The target was a BLUF domain-containing protein from Comamonas odontotermitis. Its site spanned a helix, a loop and the strand that followed, and the binder was a nanobody. All structures and binding effects described here were computed, not measured.

Target sequence: MLPPLHCLLYTSQIAPDLDIHQVGQIVKQARELNAIQGITGMLVFDGERFAQYVEGPAEAISPLATKLAVDARHRHFNPLLKQQLAGERRFASWAMGYSDSDMDALDIEALSSMESGRALEYFCTATTAIDSL

Starting nanobody, numbered sequentially rather than by an antibody scheme: QVQLQESGGGLVQPGGSLRLSCAASGRIFSNYYMSWFRQAPGKEREFVAVAKRANNIEFYADSVQGRFTVSRDDAKNTVYLQMNSLKPEDTAVYYCAIGRGVGRAEDYEYWGQGTQVTVSS

Structure prediction before any mutation:
Amino acid sequence: MLPPLHCLLYTSQIAPDLDIHQVGQIVKQARELNAIQGITGMLVFDGERFAQYVEGPAEAISPLATKLAVDARHRHFNPLLKQQLAGERRFASWAMGYSDSDMDALDIEALSSMESGRALEYFCTATTAIDSL
Amino acid sequence: QVQLQESGGGLVQPGGSLRLSCAASGRIFSNYYMSWFRQAPGKEREFVAVAKRANNIEFYADSVQGRFTVSRDDAKNTVYLQMNSLKPEDTAVYYCAIGRGVGRAEDYEYWGQGTQVTVSS
């Protein structure tokens, strides 16, 4: 009996004083730590808002969720889904992508108002069109 | 306008329990969060626990995880904080707040007046 995986899907807004170079450095550090902790998923940034899905062991996901909730690098942390993952991982690794509003690949504002099941389905479908960085 | 009133604070010995209540007057929309914060003397107000009204998602600060439980009674517009295994470092004024995000006091628009919890021998 393997320990169950957990997942988190949320949206947030970038903090007003955080610049693009700081986002890149945060992503680089997050990629390394997530790999060590067995966290996979995707963070999407659209220039104003973040959306992230992460999955992994409960021992990694629960503390990450708490740290994200109090993290000063974003505002309006809005969890859409936090539960045990029913099946296999949806992502092979952890990556970041950009969603350009002109392309409408992932509408984070619309996502933020969806119910949990619809939000997850939309996120996973929309991110197949987003190049990871 | 929304008004919040906390109750249930008091003096308790280490290892004891208290149950805080926060009654809200007025309408609280499903996209808003009702959260508990606390402020110890000389410290900044810090996040304790939250229950999102729309989807039953709960978050807890690391320092209270496993000891505190948030719950709510939607019919009474009331949120509860069950505090077990209390420690002296839990001594603080506990606030109920309503806002648009989780965990950050800056995201909260409405605050109660607070209820004192003192954990002492």

At the outset, binder Tyr33 and Lys52 hydrogen-bonded to the target strand, Ile57 lay along it, and Phe59 bridged strand and helix. In the binder's CDR3 loop, Val102 paired backbone to backbone with target Phe77, and Asp107 formed a salt bridge with target Arg75. Each design was compared with its parent sequence, the best one up to that point.

## Design 1: position 58

Arginine in place of Glu58, in CDR2, left the binder about as potent as the parent sequence in the prediction. The glutamate had only grazed target Lys82, and the arginine found no lasting partner, so charge here seemed to matter little. Glu58 was retained.

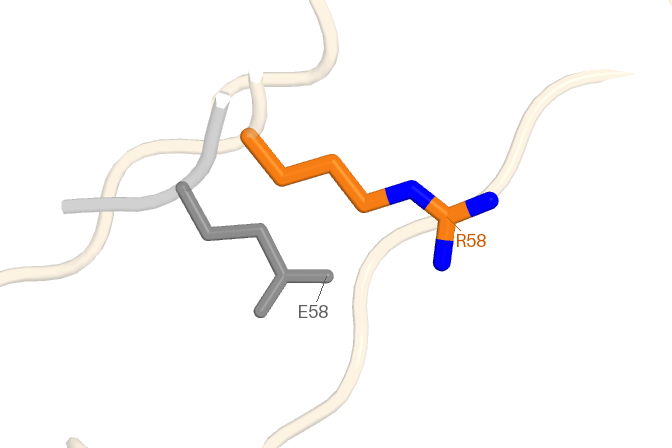
Arginine (orange) in place of Glu58 (gray), with no target residue, blue in other close-ups, near enough to be drawn. Throughout, dashed lines are the polar contacts of just the one model drawn; a bond that most other predictions lack is treated as absent in the text.

## Design 2: positions 59, 100 and 103

As a result of tyrosine in place of Phe59, phenylalanine in place of Arg100 and arginine in place of Gly103, much predicted affinity was lost. Phe59 had sat among target Ala65, Ala69, Phe77, Pro79 and Lys82, Arg100 against target His76, and Gly103 near the helix. No reliable pose emerged. A hydroxyl or charge may have suited the largely apolar patch poorly, but no change was isolated.

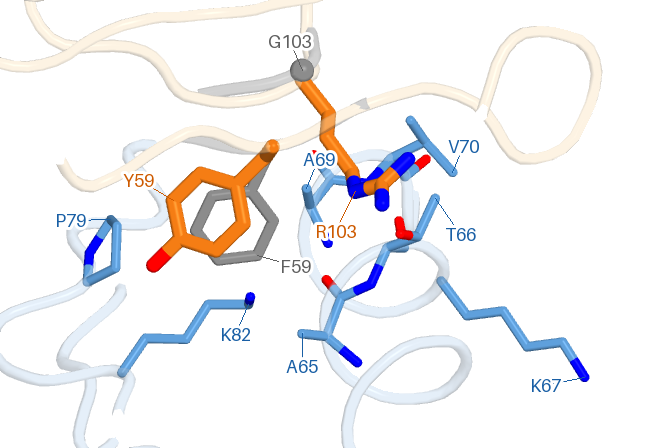
Tyrosine in place of Phe59 and arginine in place of Gly103, overlaid on the parent pose near target Ala65, Ala69, Val70 and Pro79.

## Design 3: position 107

What glutamate in place of Asp107 did to predicted binding was strengthen it. The salt bridge with target Arg75 gave way to packing against Arg75 and His76, while the hydrogen bond to the His76 backbone survived. Elsewhere, binder Asp62 gained a hydrogen bond to target Ser62. The extra methylene plausibly let the side chain lie along the loop, and Glu107 was carried forward.

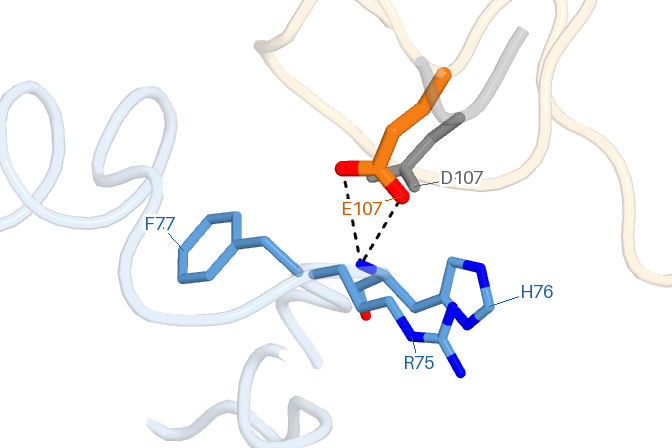
Glutamate in place of Asp107, beside target Arg75, His76 and Phe77.

## Design 4: positions 57, 100 and 101

Following the introduction of leucine in place of Ile57, tyrosine in place of Arg100 and isoleucine in place of Gly101, the complex showed severely impaired computed binding. The original residues had met target Leu80, His76 and, faintly, His76 and Phe77, respectively. The variant could not be placed with confidence, leaving the cause unresolved.

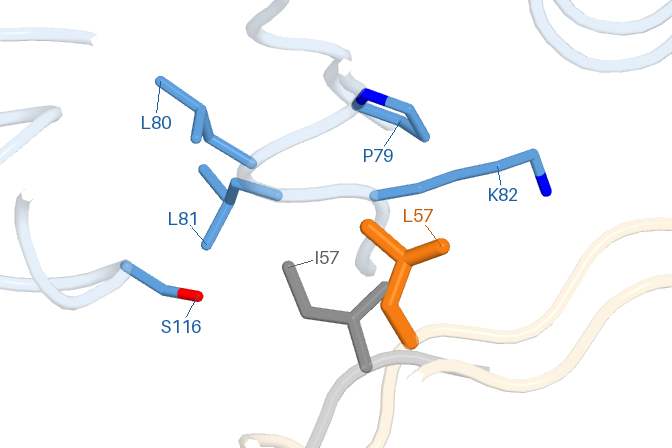
Leucine in place of Ile57, near target Pro79 to Lys82 and Ser116.

## Design 5: position 101

Where threonine stood in place of Gly101, predicted affinity climbed sharply. Glycine had merely brushed target His76 and Phe77, whereas threonine rested against His76, perhaps filling a gap and steadying CDR3. Binder Tyr33 gained packing and a hydrogen bond at target Pro79, and framework Phe47 reached target Thr66. Binder Lys52 lost its bonds to the strand, and Ile57 its contact with target Leu80. Thr101 joined the parent sequence.

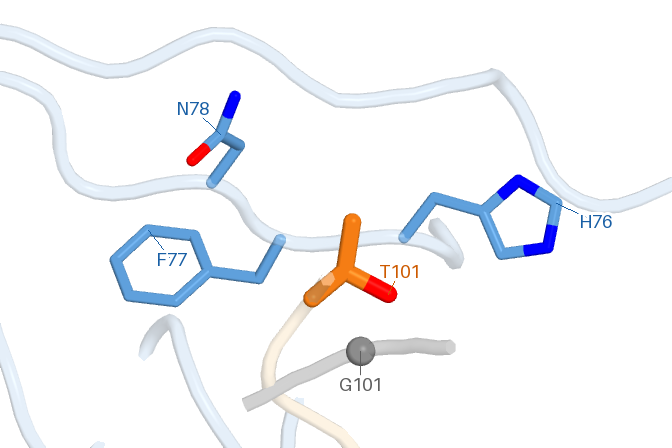
Threonine in place of Gly101, beside target His76, Phe77 and Asn78.

## Design 6: positions 58, 101 and 103

Arginine in place of Glu58, serine in place of Thr101 and tryptophan in place of Gly103 had a strongly unfavorable effect on predicted binding. No dependable pose was found. Arg58 had been neutral earlier, so suspicion fell on the loss of threonine's methyl group near target His76, or on the bulky indole near target Ala69.

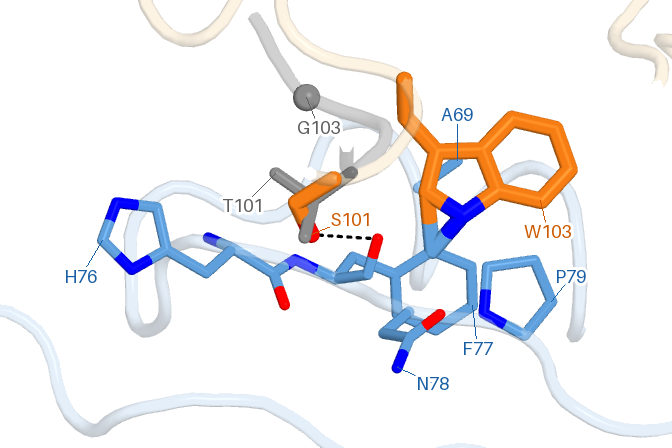
Serine in place of Thr101 and tryptophan in place of Gly103, with target Ala69 and His76 to Pro79.

## Design 7: positions 55, 106 and 109

Glycine in place of Asn55, with aspartate in place of both Glu106 and Glu109, was predicted to render the binder far less potent. Asp106 gained a salt bridge with target Arg75, but the hydrogen bond from Asn55 to the target Pro79 backbone vanished, and binder Ile57 left target Lys82. Position 109 had no persistent contact in either form. A new ion pair evidently did not guarantee a net gain.

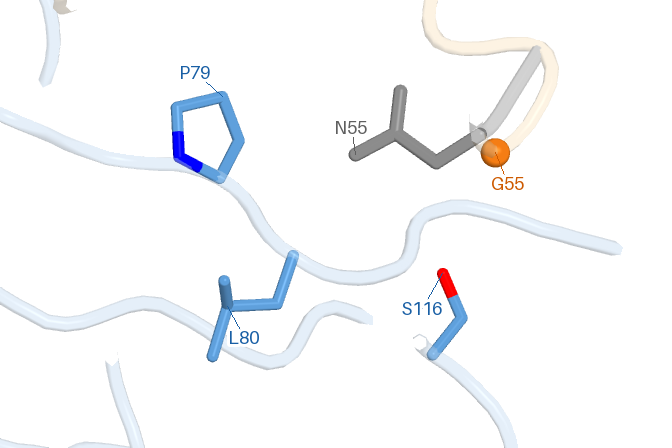
Glycine in place of Asn55, near target Pro79, Leu80 and Ser116.

## Design 8: positions 33, 55 and 109

As a result of phenylalanine in place of Tyr33, glycine in place of Asn55 and aspartate in place of Glu109, computed affinity was lost. Without its hydroxyl, the CDR1 ring lay against target Asn78 and Pro79 but no longer hydrogen-bonded to them. The Asn55 bond also disappeared, and Asp109 made no stable contact. The lost bonds offered one possible explanation, though the changes were not separated.

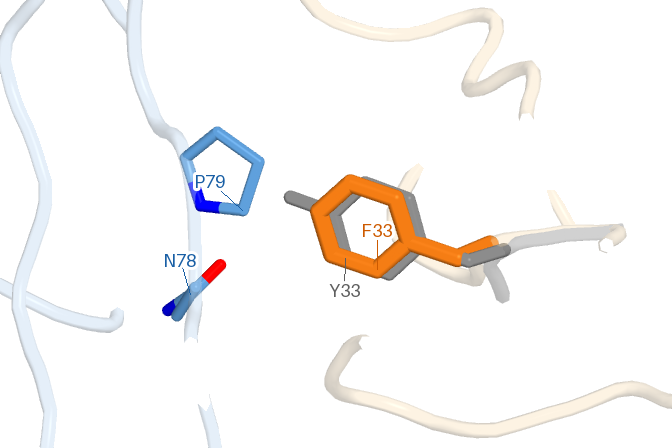
Phenylalanine in place of Tyr33, beside target Asn78 and Pro79.

## Design 9: positions 33, 55 and 100

What phenylalanine in place of Tyr33, glycine in place of Asn55 and proline in place of Arg100 did to modelled binding was strengthen it. Phe33 kept its hold on target Pro79, binder Ile57 regained target Leu80, and proline, like arginine, only skimmed target Asn78. The hydrogen bonds from positions 33 and 55 were thus dispensable here. The contrast with the preceding design could have reflected proline stiffening CDR3, the retention of Glu109, or both. All three changes were kept.

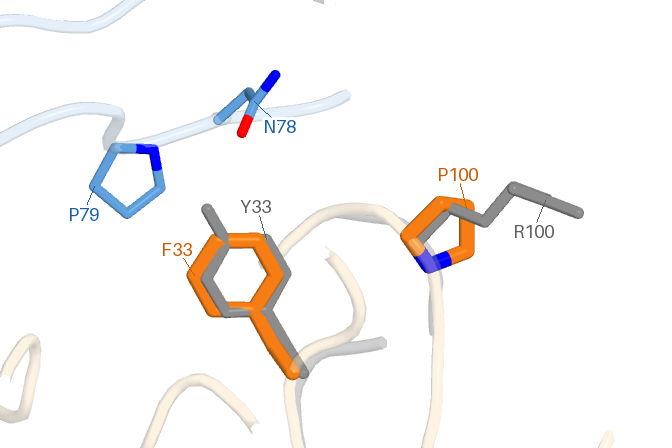
Phenylalanine in place of Tyr33 and proline in place of Arg100, with target Asn78 and Pro79.

## Design 10: position 103

With valine in place of Gly103, the complex showed greatly impaired predicted binding. Glycine had scarcely met target Ala69; valine pressed on target His76. Although packing along the strand increased, binder Glu107 lost its bond to the His76 backbone and Phe47 lost target Val70. The loop probably needed glycine's small size or backbone freedom.

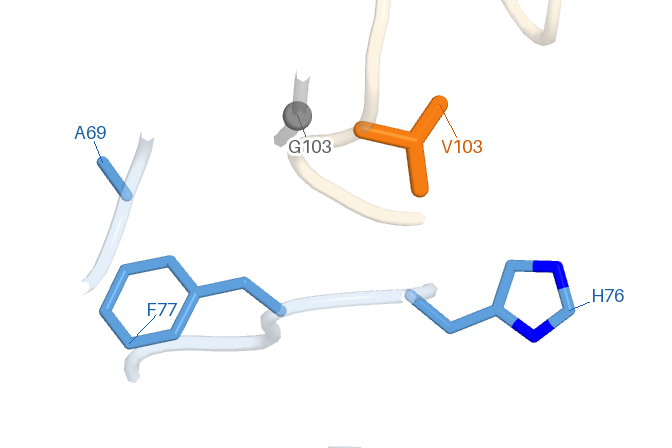
Valine in place of Gly103, near target Ala69, His76 and Phe77.

## Design 11: position 57

Where asparagine stood in place of Ile57, expected affinity fell steeply. Isoleucine had covered target Pro79 through Lys82, while asparagine instead hydrogen-bonded to target Ser116. The pose shifted, restoring the strand bonds of binder Lys52 but parting Phe33 from target Pro79 and Phe47 from the helix. Polar contacts apparently could not replace the apolar fit.

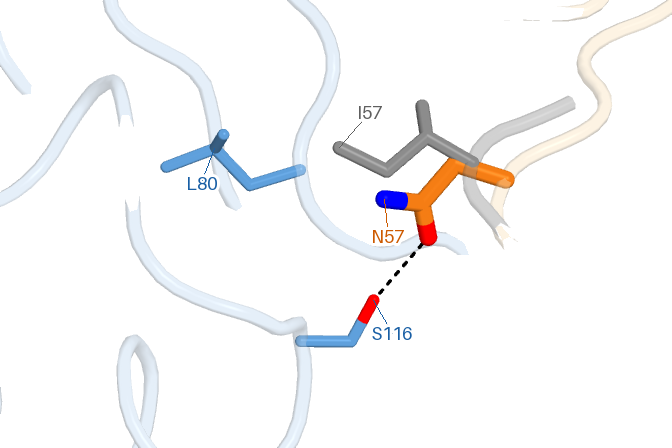
Asparagine in place of Ile57, near target Leu80 and Ser116, with the parent overlaid on the new pose.

## Design 12: positions 33, 57 and 100

The computed effect of methionine in place of Phe33, tryptophan in place of Ile57 and serine in place of Pro100 was highly unfavorable for binding. Phe33 and Ile57 had both leaned on target Pro79, with Pro100 at the margin. Disrupted strand packing or a looser CDR3 was conceivable, but there was no trustworthy pose to consult.

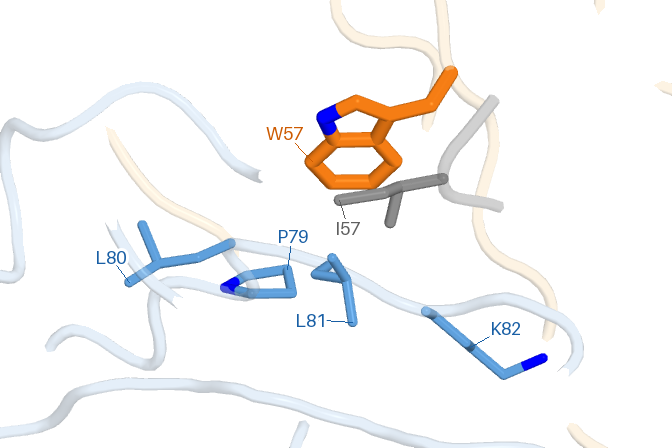
Tryptophan in place of Ile57, with target Pro79 to Lys82.

## Design 13: positions 101, 102 and 104

Alanine in place of Thr101, tyrosine in place of Val102 and isoleucine in place of Arg104 were predicted to render the binder much less potent. Thr101 had contacted target His76 and Phe77, Val102 target Phe77 and Pro79, and Arg104 target Val70 and Ala72. Reshaping this stretch yielded no convincing complex, and blame could not be apportioned.

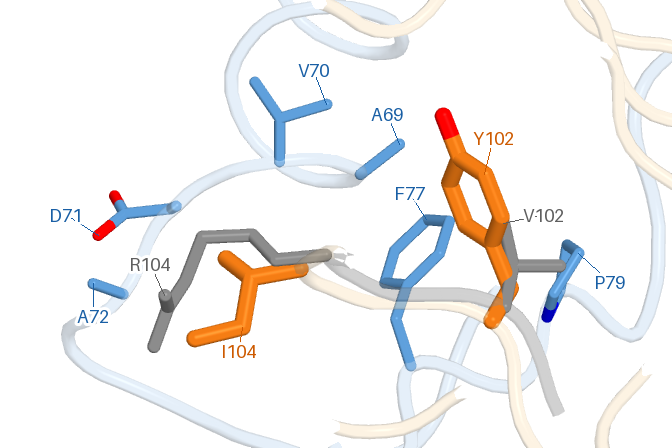
Tyrosine in place of Val102 and isoleucine in place of Arg104, near target Val70, Ala72, Phe77 and Pro79.

## Design 14: position 107

As a result of valine in place of Glu107, a great deal of predicted affinity was lost. Valine touched target His76, but its short apolar side chain neither bonded to that backbone nor reached Arg75. Binder Arg104 also released target Val70 and Ala72, and a new hydrogen bond from Thr101 to target His76 did not appear to compensate.

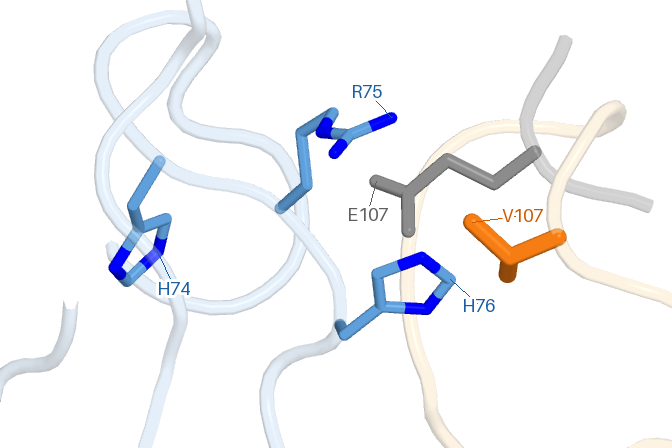
Valine in place of Glu107, beside target His74, Arg75 and His76.

## Design 15: positions 101, 103 and 104

Valine in place of Thr101, phenylalanine in place of Gly103 and isoleucine in place of Arg104 weakened modelled binding drastically. The parent residues had faced the target's loop and helix end, but the variant had no well-defined pose. The result fitted the earlier intolerance of side chains at 103, without clearing the other changes.

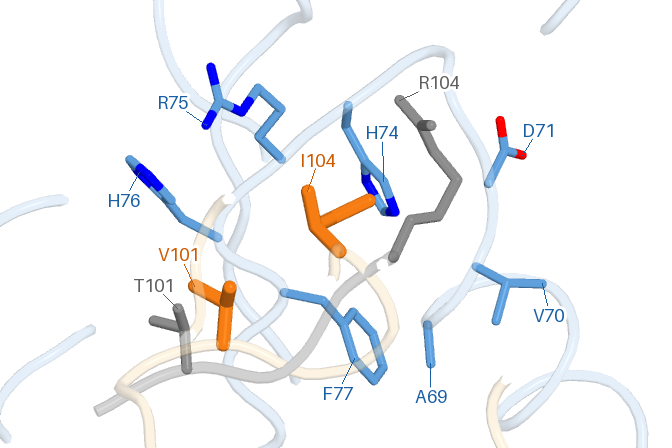
Isoleucine in place of Arg104 and valine in place of Thr101, overlaid on the parent pose near target Val70, His76 and Phe77.

## Design 16: position 107

Following a return to aspartate in place of Glu107, the complex showed much poorer predicted binding. The shorter acid lost the contacts with target Arg75 and His76 without recovering its original salt bridge, and binder Phe47 and Arg104 both left target Val70. Since charge was conserved, reach seemed decisive.

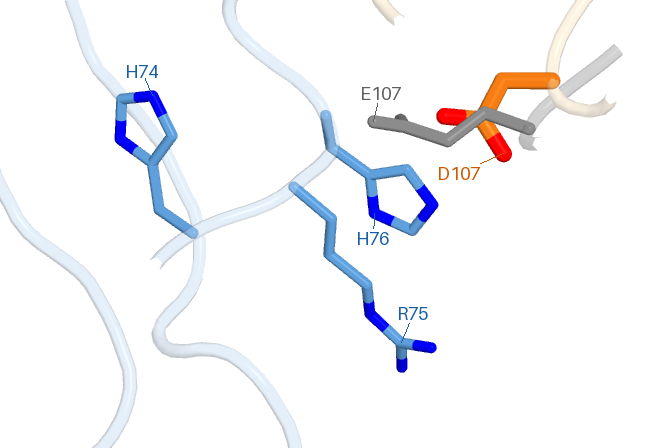
Aspartate in place of Glu107, beside target His74, Arg75 and His76.

## What the target favored

The best overall was design 9, which carried Phe33, Gly55, Pro100, Thr101 and Glu107. Its interface was confidently modelled, and its predicted binding was far better than the starting nanobody's.

Final sequence: QVQLQESGGGLVQPGGSLRLSCAASGRIFSNYFMSWFRQAPGKEREFVAVAKRAGNIEFYADSVQGRFTVSRDDAKNTVYLQMNSLKPEDTAVYYCAIGPTVGRAEEYEYWGQGTQVTVSS

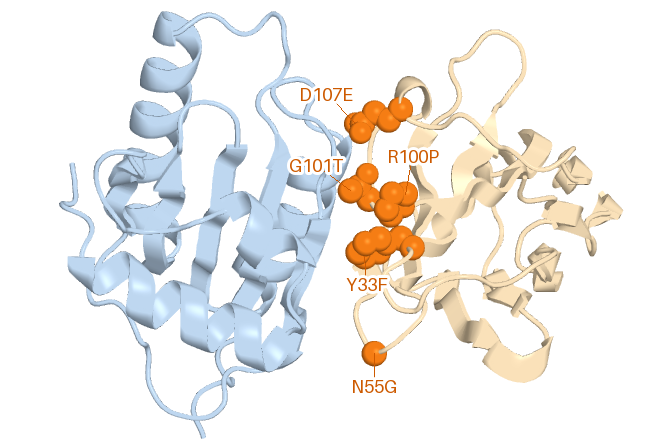
The final complex, with the target pale blue, the binder pale orange and side chains differing from the start as orange spheres.

The predictions favored apolar cover over the target's strand and helix: binder Ile57 along Pro79 to Lys82, an aromatic ring at 33 against Pro79, and binder Phe47 and Phe59 on the helix. At the target's loop, they favored threonine over glycine at binder position 101, and at 107 a glutamate long enough to lie against Arg75 and bond to the His76 backbone. Binder Val102, paired with target Phe77, and Arg104, resting on target Val70 and Ala72, also carried the interface, although neither was varied alone.

The predictions argued against a small polar residue at 57, a shorter side chain at 107 and added bulk at Gly103. Across these designs, a new hydrogen bond or salt bridge tended not to repay the loss of established packing.